Designing a helical minibinder against a CARDB domain-containing protein

An arginine on a loop is the most distinctive residue at this site on the CARDB domain-containing protein, a long, charged side chain beside a largely uncharged face of strands. Every structure and change in binding described here is predicted, and none has been measured.

Target sequence: MAVKISGVNLSANTTANIGQAGSNGGTYTVHILNRGTSSAFVQLGVGDSSATFDTSQKLLENTSVGVNESISFSPVVAGGSDYVIGRSTVANVNMVMMGHDE

Starting binder, 83 residues: SKKDELRAMRALQLVIQMAQTKNEEEFESDLELFLEVVESGSKSNKELYEIMFEFVEVKAKNFSPKLIKKAKKEFEEIIKKLA

Structure prediction before any mutation:
Amino acid sequence: MAVKISGVNLSANTTANIGQAGSNGGTYTVHILNRGTSSAFVQLGVGDSSATFDTSQKLLENTSVGVNESISFSPVVAGGSDYVIGRSTVANVNMVMMGHDE
Amino acid sequence: SKKDELRAMRALQLVIQMAQTKNEEEFESDLELFLEVVESGSKSNKELYEIMFEFVEVKAKNFSPKLIKKAKKEFEEIIKKLA
């Protein structure tokens, strides 16, 4: 069991990895903050392809985060070497994952 | 390293605690601890600490402009020294 923490500042309409689970998977919490100038709709997912997810891999798809608001989502369970993946409609949305690799 | 990851996790836990507090004295205490943790941290986590501080800045607005200004100055000094 090992701790994991990783984060990203998202560009608008750009899917990116927040982080990657260890080889045995893991369980995480994802924290989201909108530092942009307008309301964001955010997506969160887990998948085995870098910076790419489809509808079946999404845990949040059309979730609103207002300016200077934050939300947290848990549990995020990932399989071995899976990516935890985020996307936002606006720039300057921070996403940070924290938890434990198995 | 694992030690560096534990420090970064500790820092984020303080950010979450700061986000939940309504008491300015508790916020200031947690902020001081956060800065100490970042100061002992690794340059490899610099961007992550910068992302975390943005969460702190949003919450600090609810207390006072003087607190935000002081905290940002101290944070910027600490981050330079990690380089």

The arginine is target Arg35, which the binder approaches with helix 3, while helix 1 lies over target Val3, Ile5 and Met98. Mutations are always in the binder. Each mutant is built on and compared with the current lead, initially the starting design.

Glu54Asn changes a helix 3 glutamate that packs and forms a salt bridge with target Arg35 and hydrogen-bonds to target Asn94. The mutant comes out behind in the prediction. It has no reliable pose, though losing the charge pair is a plausible cost in this background.

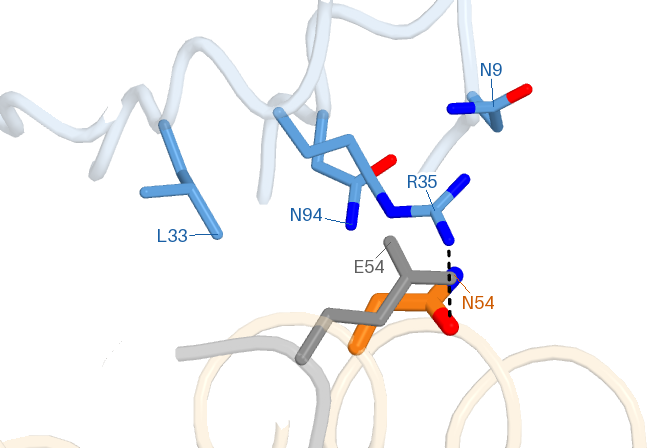
Glu54Asn near target Arg35 and Asn94, with the old side chain gray, the new one orange and target residues blue. Each close-up shows one of several predicted models, with close polar atoms joined by dashes; the text counts only contacts that most of the models share.

Leu6Met, Met9Phe and Glu57Leu come together. Leu6 rests on target Val3, Met9 covers target Val3, Met98 and Gly99, and Glu57 pairs with target Arg35. This combination is expected to reduce affinity greatly, and its placement is uncertain. A rigid ring may fit poorly where methionine could bend, and leucine cannot make the salt bridge.

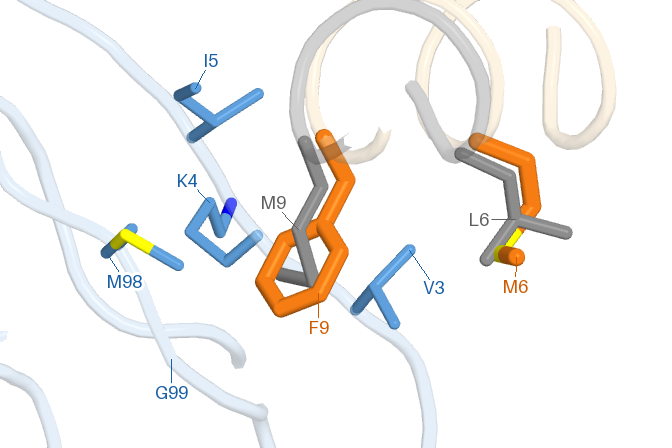
Met9Phe and Leu6Met near target Val3, Met98 and Gly99.

Leu12Met, Leu48Ser and Glu54Pro alter the Arg35 partner at 54 and two leucines that both touch target Ile5 and Val96. The mutant underperforms badly in silico, with no dependable binding mode. Serine gives up hydrophobic surface and proline tends to break helices, so this says little about Met12 itself.

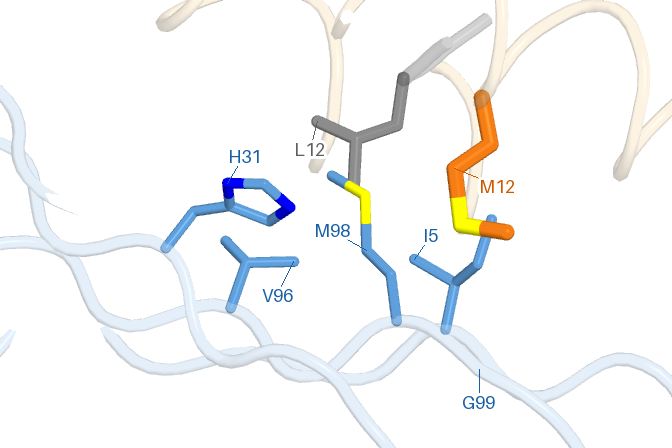
Leu12Met near target Ile5, Val96 and Met98.

In the mutant with Glu5Gln, Gln13Glu and Lys70Arg, the original Glu5 grazes target Val3, Lys4 and Ile5, Gln13 lies on target Met98, and Lys70 in helix 4 has no lasting contact. It comes out far behind in the prediction. No convincing complex emerges, and the old contacts do not explain why such mild changes cost so much.

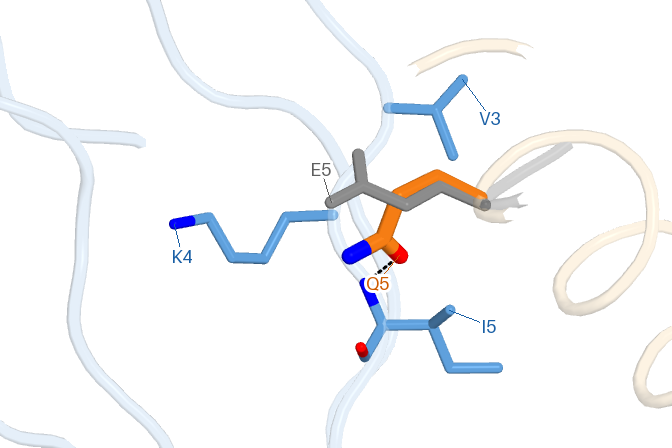
Glu5Gln beside target Val3, Lys4 and Ile5.

Glu5Gln, Ala19Phe and Glu54Asn combine changes at that lightly touching glutamate, a helix 1 alanine without steady contact, and the Arg35 partner. A large drop in affinity is expected. The binder cannot be placed with confidence; the lost salt bridge may contribute, but the other mutations are not separated from it.

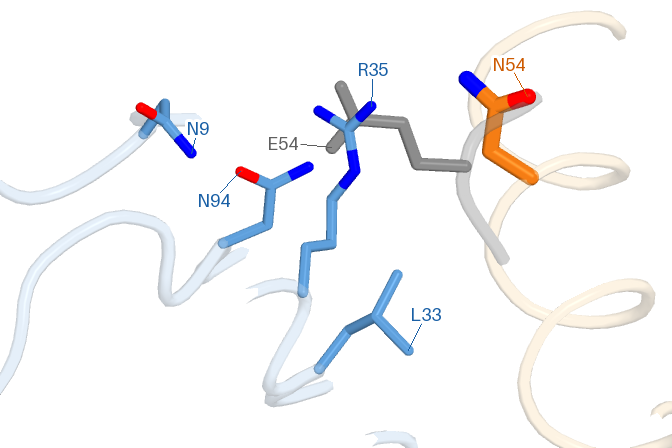
Glu54Asn with target Leu33, Arg35 and Asn94.

Ala19Tyr with Glu54Asn again replaces the noncontacting alanine and the salt-bridging glutamate. The pair underperforms in silico. Tyr19 only brushes target Leu33 and Ser70, Asn54 hydrogen-bonds to target Arg35 and Asn94, and binder Lys61 no longer sits close to the arginine. These contacts apparently fail to repay the lost charge pair.

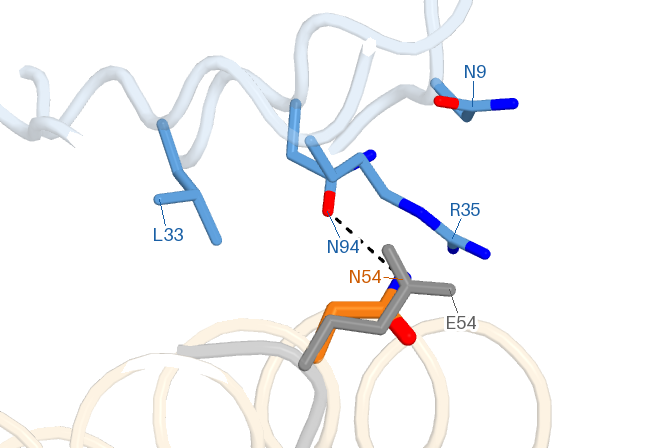
Glu54Asn beside target Arg35 and Asn94.

Glu5Ile, Val58His and Lys61Phe change the glutamate at the edge of the site, a valine nestled against target Leu33, Arg35 and Asn68, and a lysine near the like charge of that arginine. The prediction puts this mutant far behind, without a trustworthy pose. Any relief of repulsion may be outweighed by putting a polar ring in the valine's place.

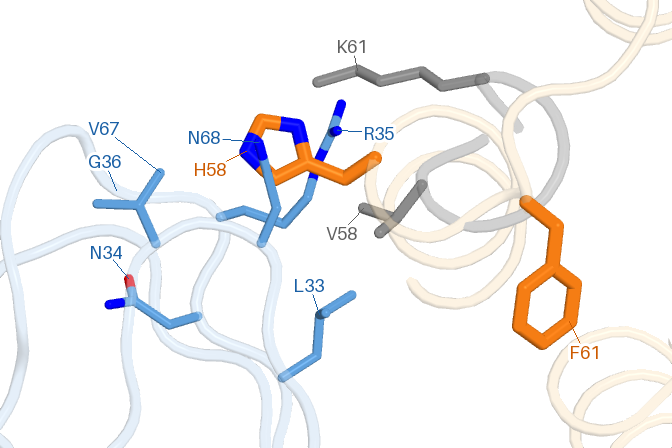
Val58His and Lys61Phe, laid onto the earlier design's pose, near target Leu33, Arg35 and Asn68.

Glu5Lys, Ala8Glu and Leu48Ala all surround target Ile5, which Glu5 grazes and Ala8 and Leu48 pack against. Affinity is expected to fall sharply. No clear pose results, plausibly because the mutant both strips hydrophobic cover from that isoleucine and brings charge next to it.

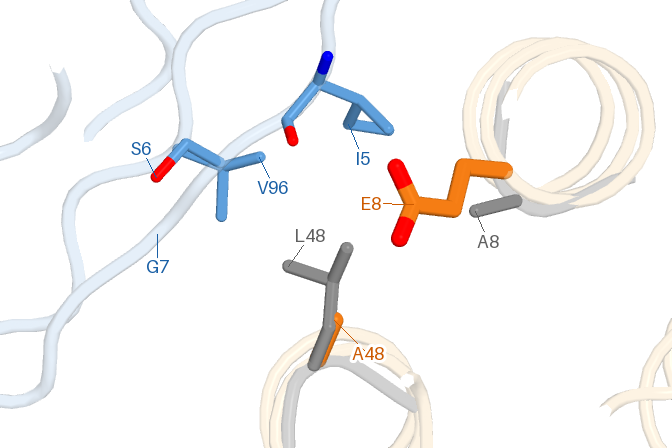
Leu48Ala and Ala8Glu, laid onto the earlier design's pose, near target Ile5, Ser6 and Val96.

Leu12Met, Val37Glu and Glu54Asn change the leucine over target Ile5, Val96 and Met98, a helix 2 valine with no steady target contact, and the Arg35 partner. The mutant comes out far ahead in the prediction and becomes the current lead, carrying all three forward. Met12 keeps the leucine's contacts and adds target His31, Asn54 hydrogen-bonds to target Arg35 and Asn94, and Glu37 stays off the interface. Binder Ile51 gains target Gly7, while Ala8, Met9 and Gln13 lose some packing. Since Glu54Asn alone was unfavorable, methionine's longer reach is a tempting explanation, but Glu37 or the combination could be responsible.

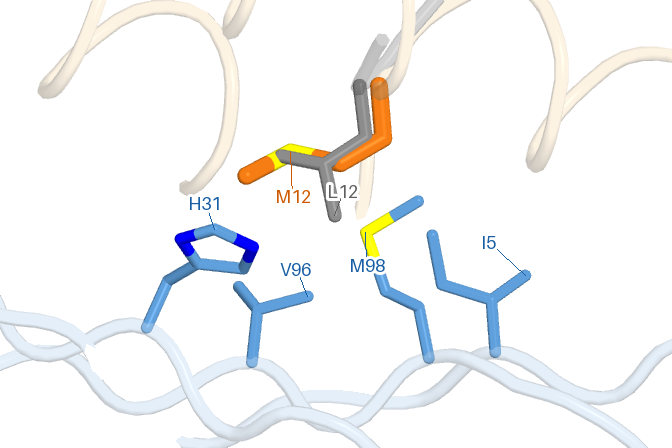
Leu12Met among target Ile5, His31, Val96 and Met98.

Leu48Ile and Lys61Ser replace a leucine on target Ile5 and Ser6 and a lysine that now has no steady contact. This pair underperforms by a wide margin in silico. Ile48 touches target Ser6 and Val96 but misses Ile5, and Ser61 makes no steady contact. Binder Glu5 also loses a hydrogen bond it makes in the current lead to the backbone of target Ile5. The shape of residue 48 may matter as much as its hydrophobicity.

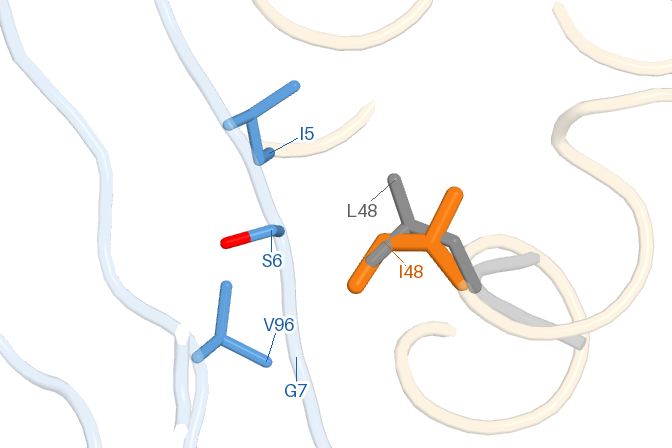
Leu48Ile with target Ile5, Ser6 and Val96.

Ala8Gln, Leu48Asn and Phe55Tyr alter an alanine skimming target Ile5, the same leucine, and a phenylalanine seated on target His31, Ile32, Leu33 and Ser70. They are expected to reduce affinity severely, and the pose is unresolved. Each adds a polar group, which may be costly to bury on this face.

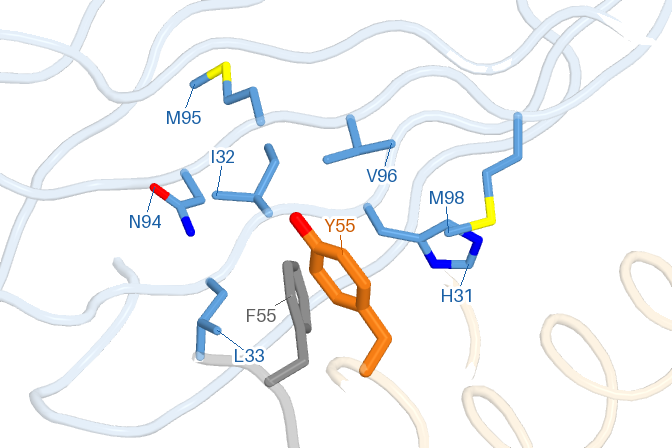
Phe55Tyr near target His31, Ile32 and Leu33.

Glu5Gln is tried alone, where the glutamate now packs on target Val3 and Lys4 and hydrogen-bonds to the backbone of target Ile5. It outperforms the current lead in silico and is kept. Gln5 retains the hydrogen bond but not the packing, and binder Asn54 loses its hydrogen bond to target Arg35. The contacts do not explain the gain, although a neutral amide may be cheaper than a carboxylate to pull out of water. Both earlier mutants containing Gln5 had other mutations and a different background.

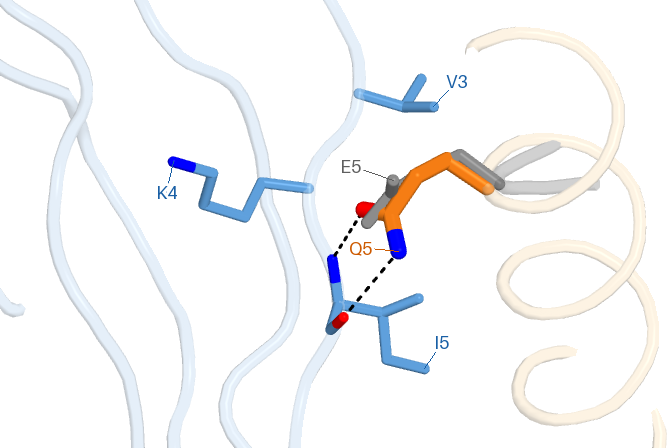
Glu5Gln against target Val3, Lys4 and Ile5.

Leu48Tyr puts an aromatic ring in place of the leucine lying on target Ile5, Ser6 and Val96. On its own, it comes out far behind in the prediction and yields no credible pose. With smaller, polar and differently branched residues also appearing only in losing mutants, this spot seems to suit leucine's particular shape.

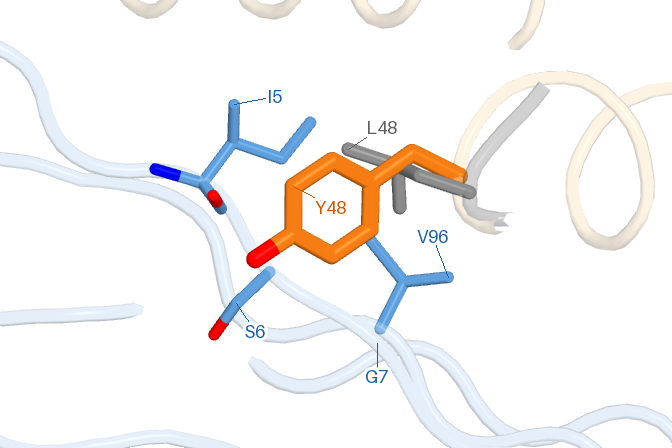
Leu48Tyr, laid onto the earlier design's pose, near target Ile5, Ser6 and Val96.

Val58Trp enlarges the valine that meets target Leu33, Arg35 and Asn68. The expected result is a large reduction in affinity. Trp58 keeps target Leu33 and Asn68, reaches Ser70 and hydrogen-bonds to the Asn68 backbone, but leaves Arg35. New contacts need not mean a better fit, and the ring is probably too bulky here.

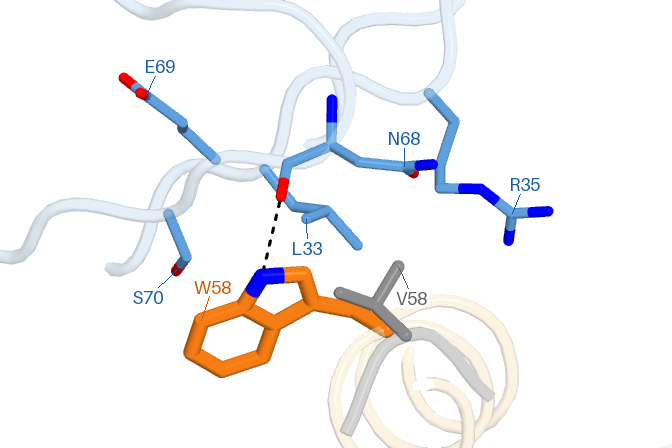
Val58Trp among target Leu33, Arg35, Asn68 and Ser70.

Gln13Glu and Lys61Arg change a glutamine just touching target Met98 and a lysine that again sits near the positive charge of target Arg35. Together they are expected to enhance affinity, and both enter the current lead. Glu13 remains marginal, while Arg61 packs on target Asn68 without the close approach of like charges. That suggests a benefit at 61, though neither mutation is tested alone.

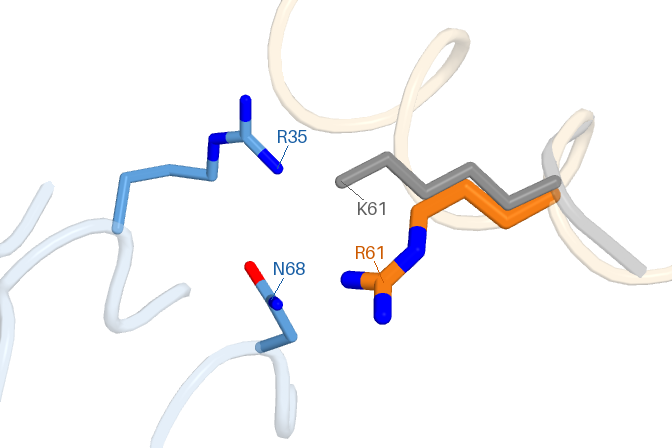
Lys61Arg with target Arg35 and Asn68.

Leu6Gln makes the leucine on target Val3 polar. The mutant comes out about level in the prediction, so Leu6 stays. Gln6 packs on the same valine, suggesting that this edge contact does not need a strongly hydrophobic residue.

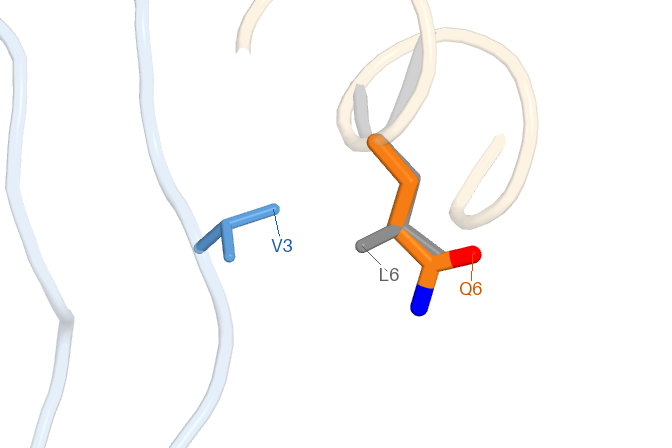
Leu6Gln next to target Val3.

Gln5Asn, Met9Lys and Ile51Val replace the backbone-bonding glutamine, the methionine spanning target Val3, Lys4, Met98 and Gly99, and an isoleucine on target Gly7, Val8, Asn9 and Asn94. The mutant underperforms heavily in silico. Asn5 bonds to the backbone of target Val3 instead of Ile5, Lys9 keeps only target Val3 and Met98, and Val51 only target Asn94. Binder Asn54 regains its bond to target Arg35, but Ile16 comes off target Met98 and Val58 off Arg35. Thinner packing overall is the likely cause.

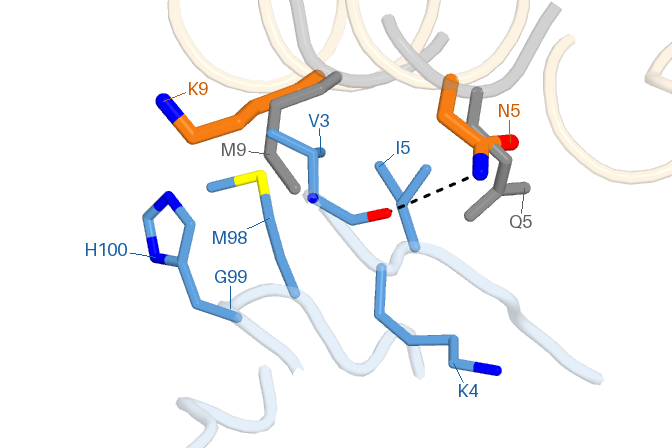
Met9Lys and Gln5Asn near target Val3, Lys4, Ile5 and Met98.

Gln5Val and Ile51Gln revisit the glutamine bonded to the target Ile5 backbone and the isoleucine lying along target Gly7 to Asn9. This mutant comes out far behind in the prediction, with no settled pose. Valine cannot make the side-chain hydrogen bond, and glutamine probably replaces isoleucine's packing poorly.

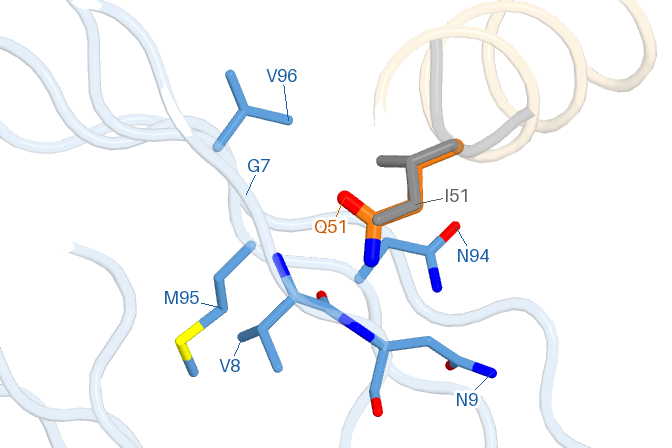
Ile51Gln, laid onto the earlier design's pose, near target Gly7, Val8, Asn9 and Asn94.

The best design carries Glu5Gln, Leu12Met, Gln13Glu, Val37Glu, Glu54Asn and Lys61Arg. It comes out far ahead of the start in the prediction, with a confidently modelled interface.

Final binder: SKKDQLRAMRAMELVIQMAQTKNEEEFESDLELFLEEVESGSKSNKELYEIMFNFVEVKARNFSPKLIKKAKKEFEEIIKKLA

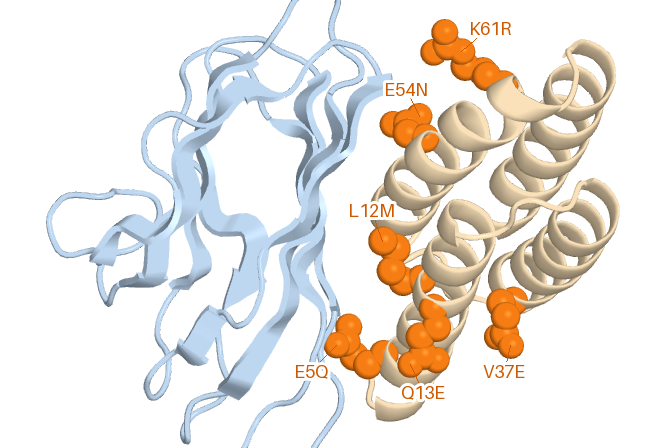
The final complex, with the target pale blue, the binder pale orange and side chains that differ from the start as orange spheres.

For this target, the predictions favor closely fitted hydrophobic side chains across the strands. On helix 1, that means Met9, Met12 and Ile16 around target Met98, with the latter two reaching target His31. On helix 3, it means Leu48 on target Ile5 and Val96, Ile51 along target Gly7 to Asn9, Phe55 on target His31 to Leu33, and a compact Val58. Support is most direct for Leu48 and Val58, where single mutations were tested.

At the rim, the predictions favor polar residues: Gln5 bonding to the target Ile5 backbone, Glu57 pairing with target Arg35 and, tentatively, Arg61 on target Asn68. Asn54 bonds to target Asn94 but is favorable only in combination, and position 6 accepts leucine or glutamine. They argue against large rings at 48 and 58 and, less directly, against proline in helix 3 or smaller or more polar residues in the hydrophobic core of the interface.